Client: My target is an alcohol dehydrogenase-like C-terminal domain-containing protein from Streptomyces, possibly just one domain of it.

Target sequence: MRSGLTVLVAGGAGAVGNAAIQLARWAGAIVISTVSSDEKATLAKAAGAQHTINYREGDPVTAIRDLAPGGVDIVVGVAPAQNLRLDLQVIRPRATIAIYAREGGS

Starting minibinder, 91 residues: QELEKRADDRFRLGGEPHYARVLSVDRPTYDERQLRFAYKILLFAYAAKLEEEGMSLEERERRLREIARRHPVLADVVAAVIERMRRRAAQ

Computed backbone of the complex, before any changes:
Amino acid sequence: MRSGLTVLVAGGAGAVGNAAIQLARWAGAIVISTVSSDEKATLAKAAGAQHTINYREGDPVTAIRDLAPGGVDIVVGVAPAQNLRLDLQVIRPRATIAIYAREGGS
Amino acid sequence: QELEKRADDRFRLGGEPHYARVLSVDRPTYDERQLRFAYKILLFAYAAKLEEEGMSLEERERRLREIARRHPVLADVVAAVIERMRRRAAQ
């Protein structure tokens, strides 16, 4: 593995996700973003994501595991309950899950 | 919820309506570089959200410096984020 980390960003077309992609790329990370449409994939790639996965078109767990067979190092997401099952299936041991949320998310 | 069995919620930002949580999956394992990187990402994303809500650069910087004051271990991370924000604003 190169010295950079692999970062998975949930919802890379939103304001939070888009900023997360930019910072991770500036820091030299390999960035995978999940998105809900091809239009959003374009926005995530423009922010710097090297890989985008449309979770409505296939199995995102398999796709992420193919891209990061050793597991992702950091997951950045929102609304932790919505994404946790996916995150737990793709992270490496001792991974970090970073959640930005607003009060009342579920 | 499985999260609470494997989580270490050490760096809450606090304050409504926005908060951030950082969770170490396998306690007591701690990767300081990785945690600091995760917080760097979250702080930059938080600042971007505040900007979207109309907050000036100066106020966003003050909010981030308050986080550094409450969590001195993150002071260098906050400084790096502010530097990045200011470089972006100068473009």

Where does the binder sit?

Consultant: Its second strand pairs with the target strand around Ile97 to Ala101. Its first helix covers a largely nonpolar surface between the target's sheet and the helix bearing Val16, Leu23 and Trp26. All structures and binding changes here come from a computational model assessing predicted interfaces, not from measurement.

Client: What happens in trial 1, with binder edits Glu16Leu, Tyr19Leu, Phe37Asp and Glu52Ser?

Consultant: Predicted affinity decreases sharply, and no reliable pose emerges. Binder Phe37 originally nestles among target Leu5, Val7, Ala24, Ala27, Ala29 and Ile74. Burying a charged aspartate there is probably costly, though the other edits may contribute.

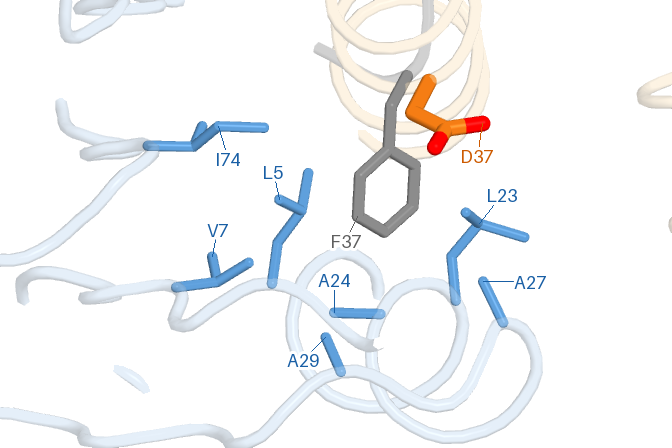
Phe37Asp overlaid on the earlier pose, with the old side chain gray, the new one orange, and target residues including Leu5, Val7 and Ile74 blue. These views use one predicted model apiece and draw its polar contacts as dashes; the text goes by what most predictions agree on, which may be fewer bonds.

Client: And trial 2, Ile41Ser with Ala48Val?

Consultant: It is far inferior by the score, with no dependable placement. Binder Ile41 rests against target Ala20 and Val76, a nonpolar contact that small, polar serine would likely forfeit. Valine might also crowd target Ala15 and Ala19, which binder Ala48 skims.

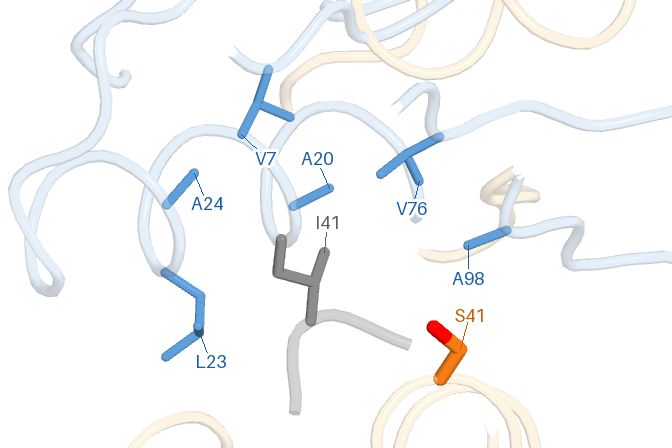
Ile41Ser overlaid on the earlier pose, near target Ala20, Leu23 and Val76.

Client: What about Ala45Leu in trial 3?

Consultant: This edit alone greatly decreases predicted affinity. Binder Ala45 sits against target Val16, whereas the leucine variant cannot be placed with confidence. The helix probably lies too close to the target here to admit a bulky side chain.

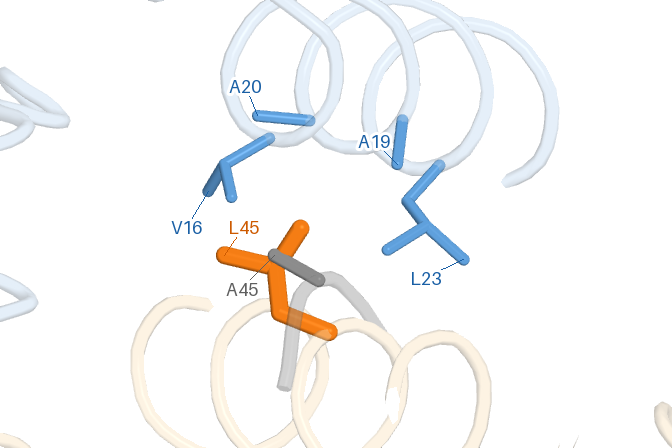
Ala45Leu beside target Val16, Ala19, Ala20 and Leu23.

Client: Trial 4 combines Tyr19Asn, Ala48Gly, Lys49Gln and Arg88Leu. How does it fare?

Consultant: By the score it is far inferior, so the start remains the baseline. There, binder Tyr19 lies along target Ala101 to Glu103, and binder Lys49 meets target Tyr100. Glycine may destabilize the helix, but the variant's pose is too uncertain to show what changes.

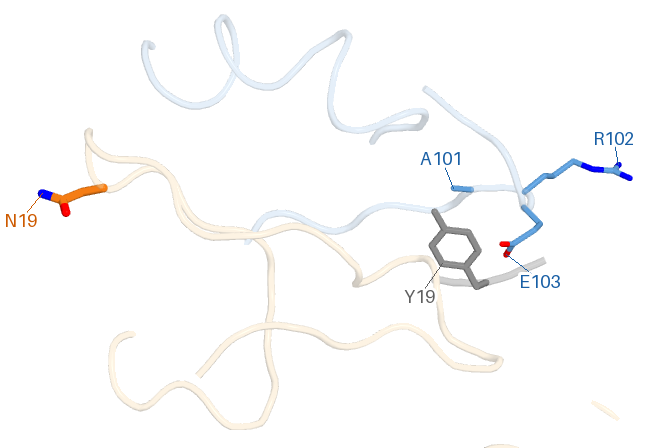
Tyr19Asn overlaid on the earlier pose, by target Ala101, Arg102 and Glu103.

Client: What do Thr29Gly and Lys49Glu do in trial 5?

Consultant: Predicted affinity increases, and both enter the baseline. Like the lysine, binder Glu49 touches target Tyr100, but it adds a hydrogen bond to it, contact with target Val16 and a salt bridge to target Arg102. A negative charge plausibly suits that arginine better. Binder Gly29 also makes a backbone hydrogen bond to target Arg94, which threonine only grazes, so either edit may help.

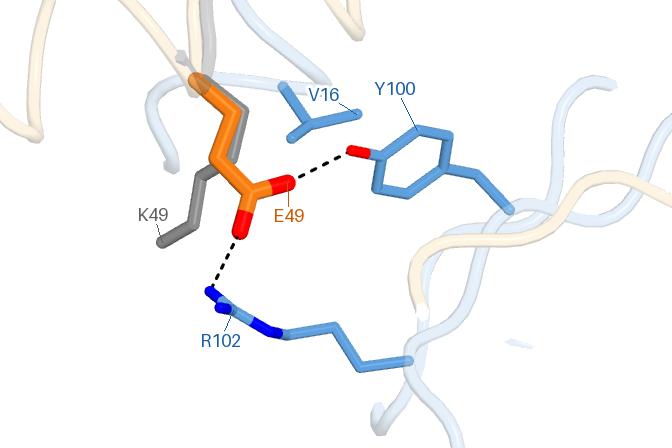
Lys49Glu with target Val16, Tyr100 and Arg102.

Client: And Tyr30Thr, trial 6?

Consultant: It is superior by the score and is kept. Binder Tyr30, in a loop, has no persistent target contact, and threonine merely brushes target Arg94. The contacts don't explain the gain.

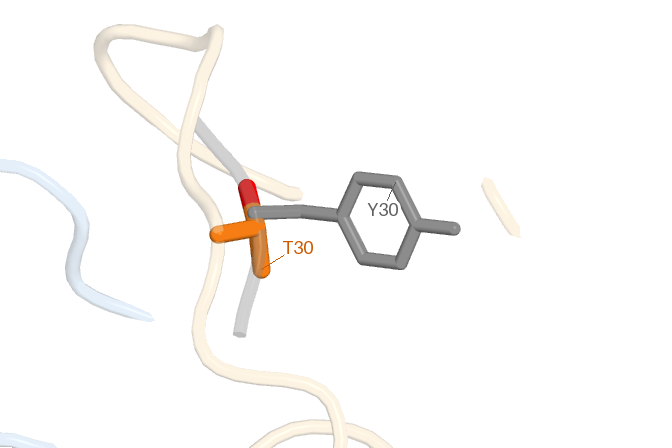
Tyr30Thr, with no target residue close enough to draw.

Client: How about trial 7: Val25Ile, Arg27Ala, Phe37Leu and Lys40Met?

Consultant: Predicted affinity increases, making this the baseline. Binder Met40 keeps lysine's contact with target Leu23 and also reaches Trp26, plausibly a better nonpolar match. Binder Ile25 still meets target Ile91 and Ile97, while binder position 27 stays off the interface. Binder Leu37 retains only target Ile74 from phenylalanine's pocket, so an aromatic ring appears dispensable there. No edit can take sole credit.

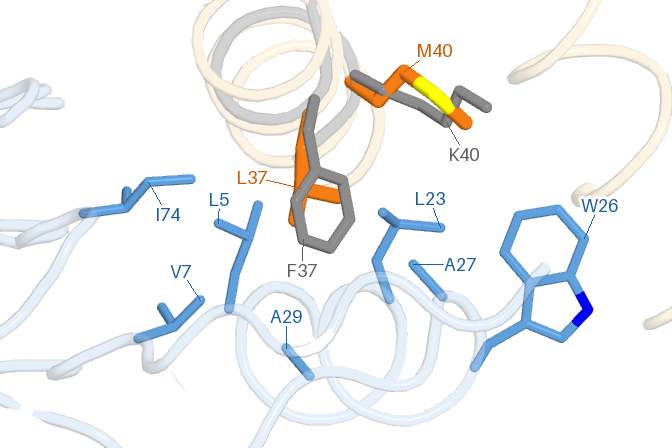
Phe37Leu and Lys40Met near target Leu23, Trp26 and Ile74.

Client: What comes of trial 8, Tyr19Ser and Tyr46Phe?

Consultant: Predicted affinity is essentially unchanged, and the baseline stays. Binder Ser19 preserves the backbone hydrogen bond to target Ala101 and trades ring packing for a hydrogen bond to target Glu103. Binder Phe46 engages target Tyr100 more fully, while binder Leu13 lets go of it. These changes may cancel.

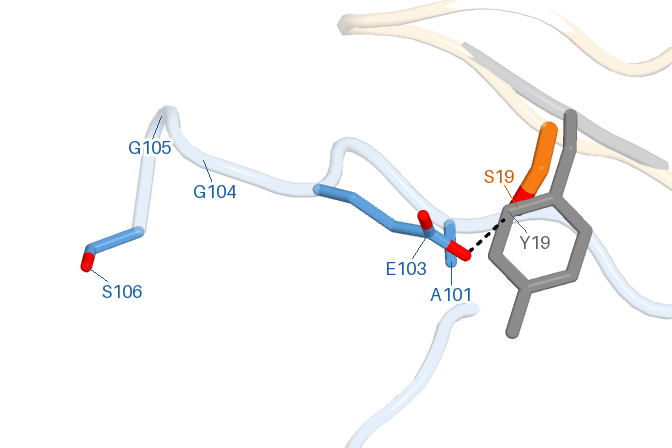
Tyr19Ser alongside target Ala101 and Glu103.

Client: And Leu23Arg with Leu35Arg in trial 9?

Consultant: They are about level with the baseline by the score, and neither is adopted. Binder Leu23 has side-chain contact and a backbone hydrogen bond with target Ile97, which arginine only skims. Binder position 35 grazes target Thr96 either way. Why the lost contacts cost so little is unclear.

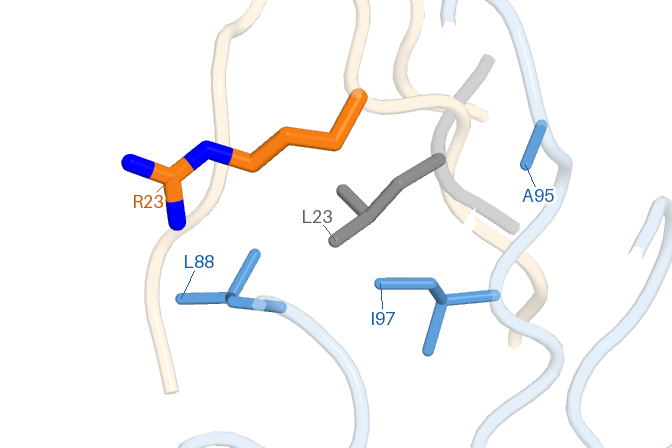
Leu23Arg near target Leu88, Ala95 and Ile97, with the old binder overlaid on the new pose.

Client: Trial 10 pairs Leu35Arg with Phe44Met. What follows?

Consultant: A large decrease in predicted affinity. Binder Phe44 spans target Ala19 and Leu23, but methionine holds only the leucine. Since Leu35Arg is tolerated in trial 9 and again just grazes target Thr96, losing the broad ring is the likelier cause.

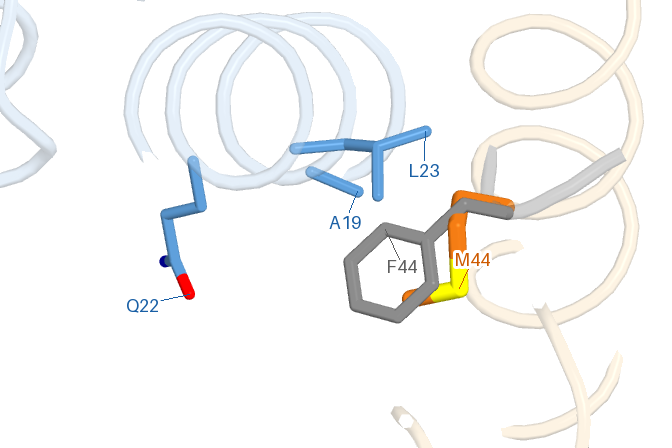
Phe44Met against target Ala19, Gln22 and Leu23.

Client: What about Met40Phe and Arg84Lys, trial 11?

Consultant: The pair is far inferior by the score and yields no trustworthy pose. In the baseline, binder Met40 and Arg84 both lean on target Trp26. A rigid ring may fit poorly there, or lysine may cover the tryptophan less well than arginine's flat end does.

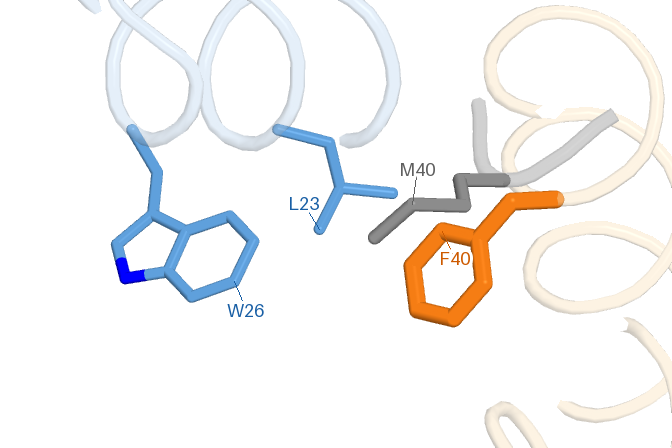
Met40Phe beside target Leu23 and Trp26.

Client: How does Tyr46Phe do alone, in trial 12?

Consultant: Predicted affinity hardly moves, so the edit is not kept. Again binder Phe46 settles against target Tyr100 as binder Leu13 loses contact. The hydroxyl seems to matter little, and trial 8 now suggests that Tyr19Ser is roughly neutral too.

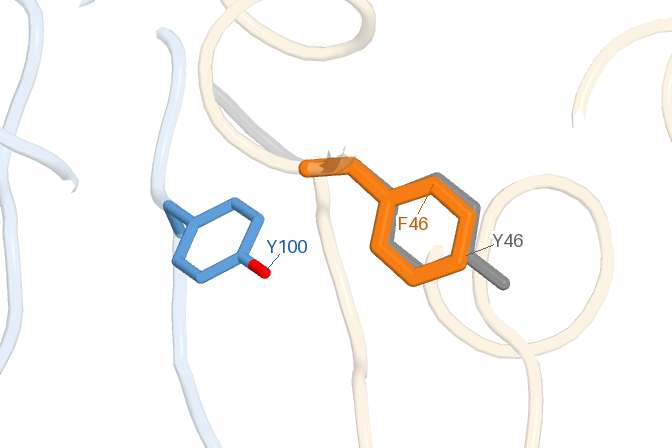
Tyr46Phe next to target Tyr100.

Client: And trial 13, Pro17Gly with Tyr19Ser?

Consultant: This design is superior by the score and becomes the baseline. Both positions shed side-chain packing but keep their backbone hydrogen bonds, binder Gly17 with target Glu103 and binder Ser19 with target Ala101. Binder His18 and Ala45 gain contact with target Tyr100, as does binder Ile25 with target Ala95. Replacing rigid proline may let the strand settle, though glycine is untested without the serine.

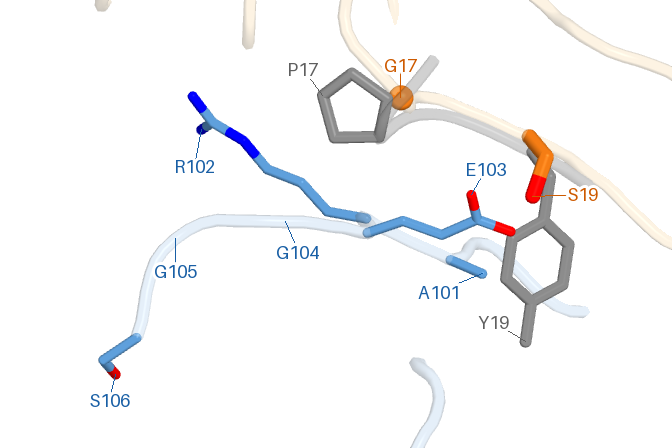
Pro17Gly and Tyr19Ser along target Ala101, Arg102 and Glu103.

Client: What do Leu37Ile and Met40Tyr give in trial 14?

Consultant: Predicted affinity decreases steeply. Binder Ile37 keeps target Ile74 but loses target Ala27, which leucine reaches in the current baseline. Binder Tyr40 touches the same residues as methionine, while farther off, binder His18 loses packing with target Tyr100 and Arg102. Together with trial 11, this hints that rings suit position 40 poorly, but neither trial isolates that.

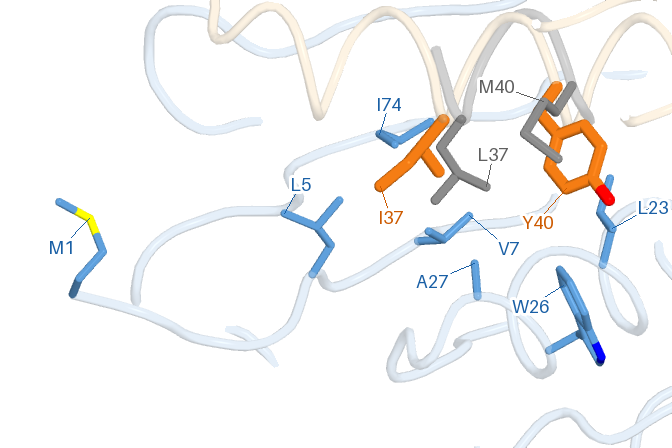
Leu37Ile and Met40Tyr among target Leu23, Trp26, Ala27 and Ile74.

Client: How about Ser24Asn and Gln34Arg in trial 15?

Consultant: They are inferior by the score, even though binder Asn24 adds a hydrogen bond to target Thr96. Binder Arg34 lacks glutamine's hydrogen bond to the backbone of target Asp73 and brings positive charge near target Arg92. That loss and repulsion may outweigh the gain.

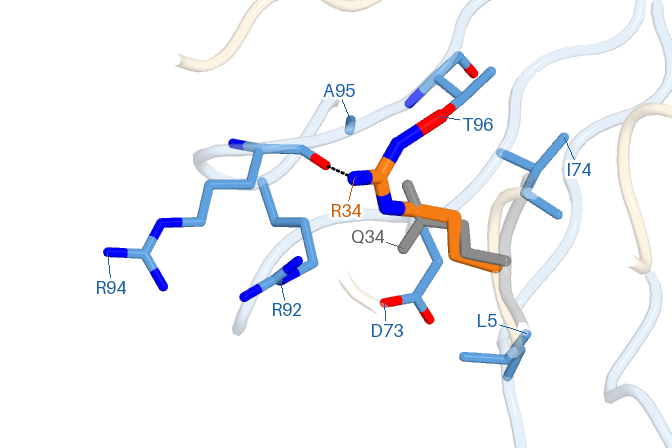
Gln34Arg near target Asp73, Arg92, Arg94 and Thr96.

Client: And trial 16, Tyr46Gln with Ala48Gln?

Consultant: Predicted affinity decreases, and the baseline stands. Glancing contacts become firmer, binder Gln46 with target Tyr100 and binder Gln48 with target Ala19. However, binder Leu13, Gln34 and Met40 lose packing with target Tyr100, Thr96 and Leu23, respectively. The glutamines may shift the fit or bury polar groups unfavorably.

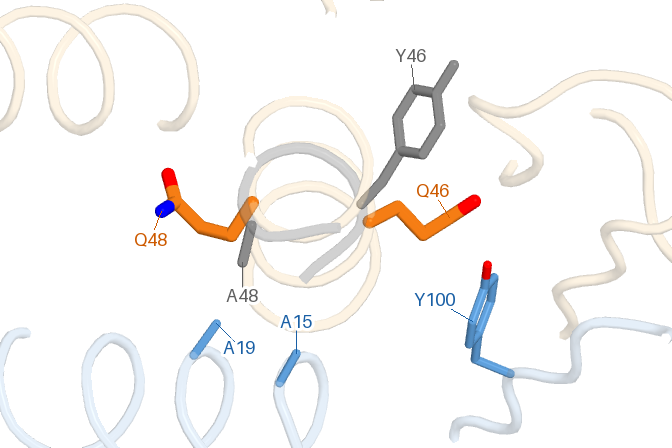
Tyr46Gln and Ala48Gln with target Ala15, Ala19 and Tyr100.

Client: Which design is best overall?

Consultant: The one from trial 13, far superior to the start by the score and with a confidently predicted interface. It carries Pro17Gly, Tyr19Ser, Val25Ile, Arg27Ala, Thr29Gly, Tyr30Thr, Phe37Leu, Lys40Met and Lys49Glu.

Its sequence: QELEKRADDRFRLGGEGHSARVLSIDAPGTDERQLRLAYMILLFAYAAELEEEGMSLEERERRLREIARRHPVLADVVAAVIERMRRRAAQ

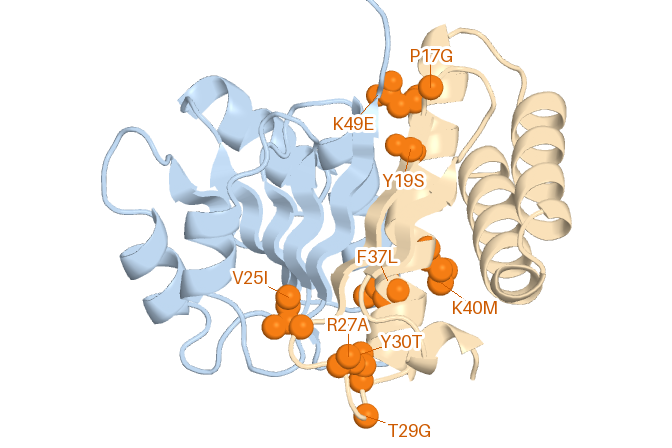
The whole final complex, with the target pale blue, the binder pale orange and side chains that differ from the start as orange spheres.

Client: So what does this target want from a binder?

Consultant: The predictions favor backbone pairing from binder positions 17 to 25 along target Arg94 to Glu103, with small residues sufficing at 17 and 19. Beside that, they favor a nonpolar face on the binder's helix: Leu37, flexible Met40, Ile41, aromatic Phe44 and small Ala45. At its edges, they favor neutral, hydrogen-bonding binder Gln34 near target Arg92, and acidic binder Glu49 and Glu53 facing target Arg102.

The clearest thing to avoid is bulk at binder position 45. On the weaker evidence of combined edits, the predictions also disfavor positive charge at 34, aspartate at 37, rings at 40, a small polar residue at 41 and loss of the ring at 44.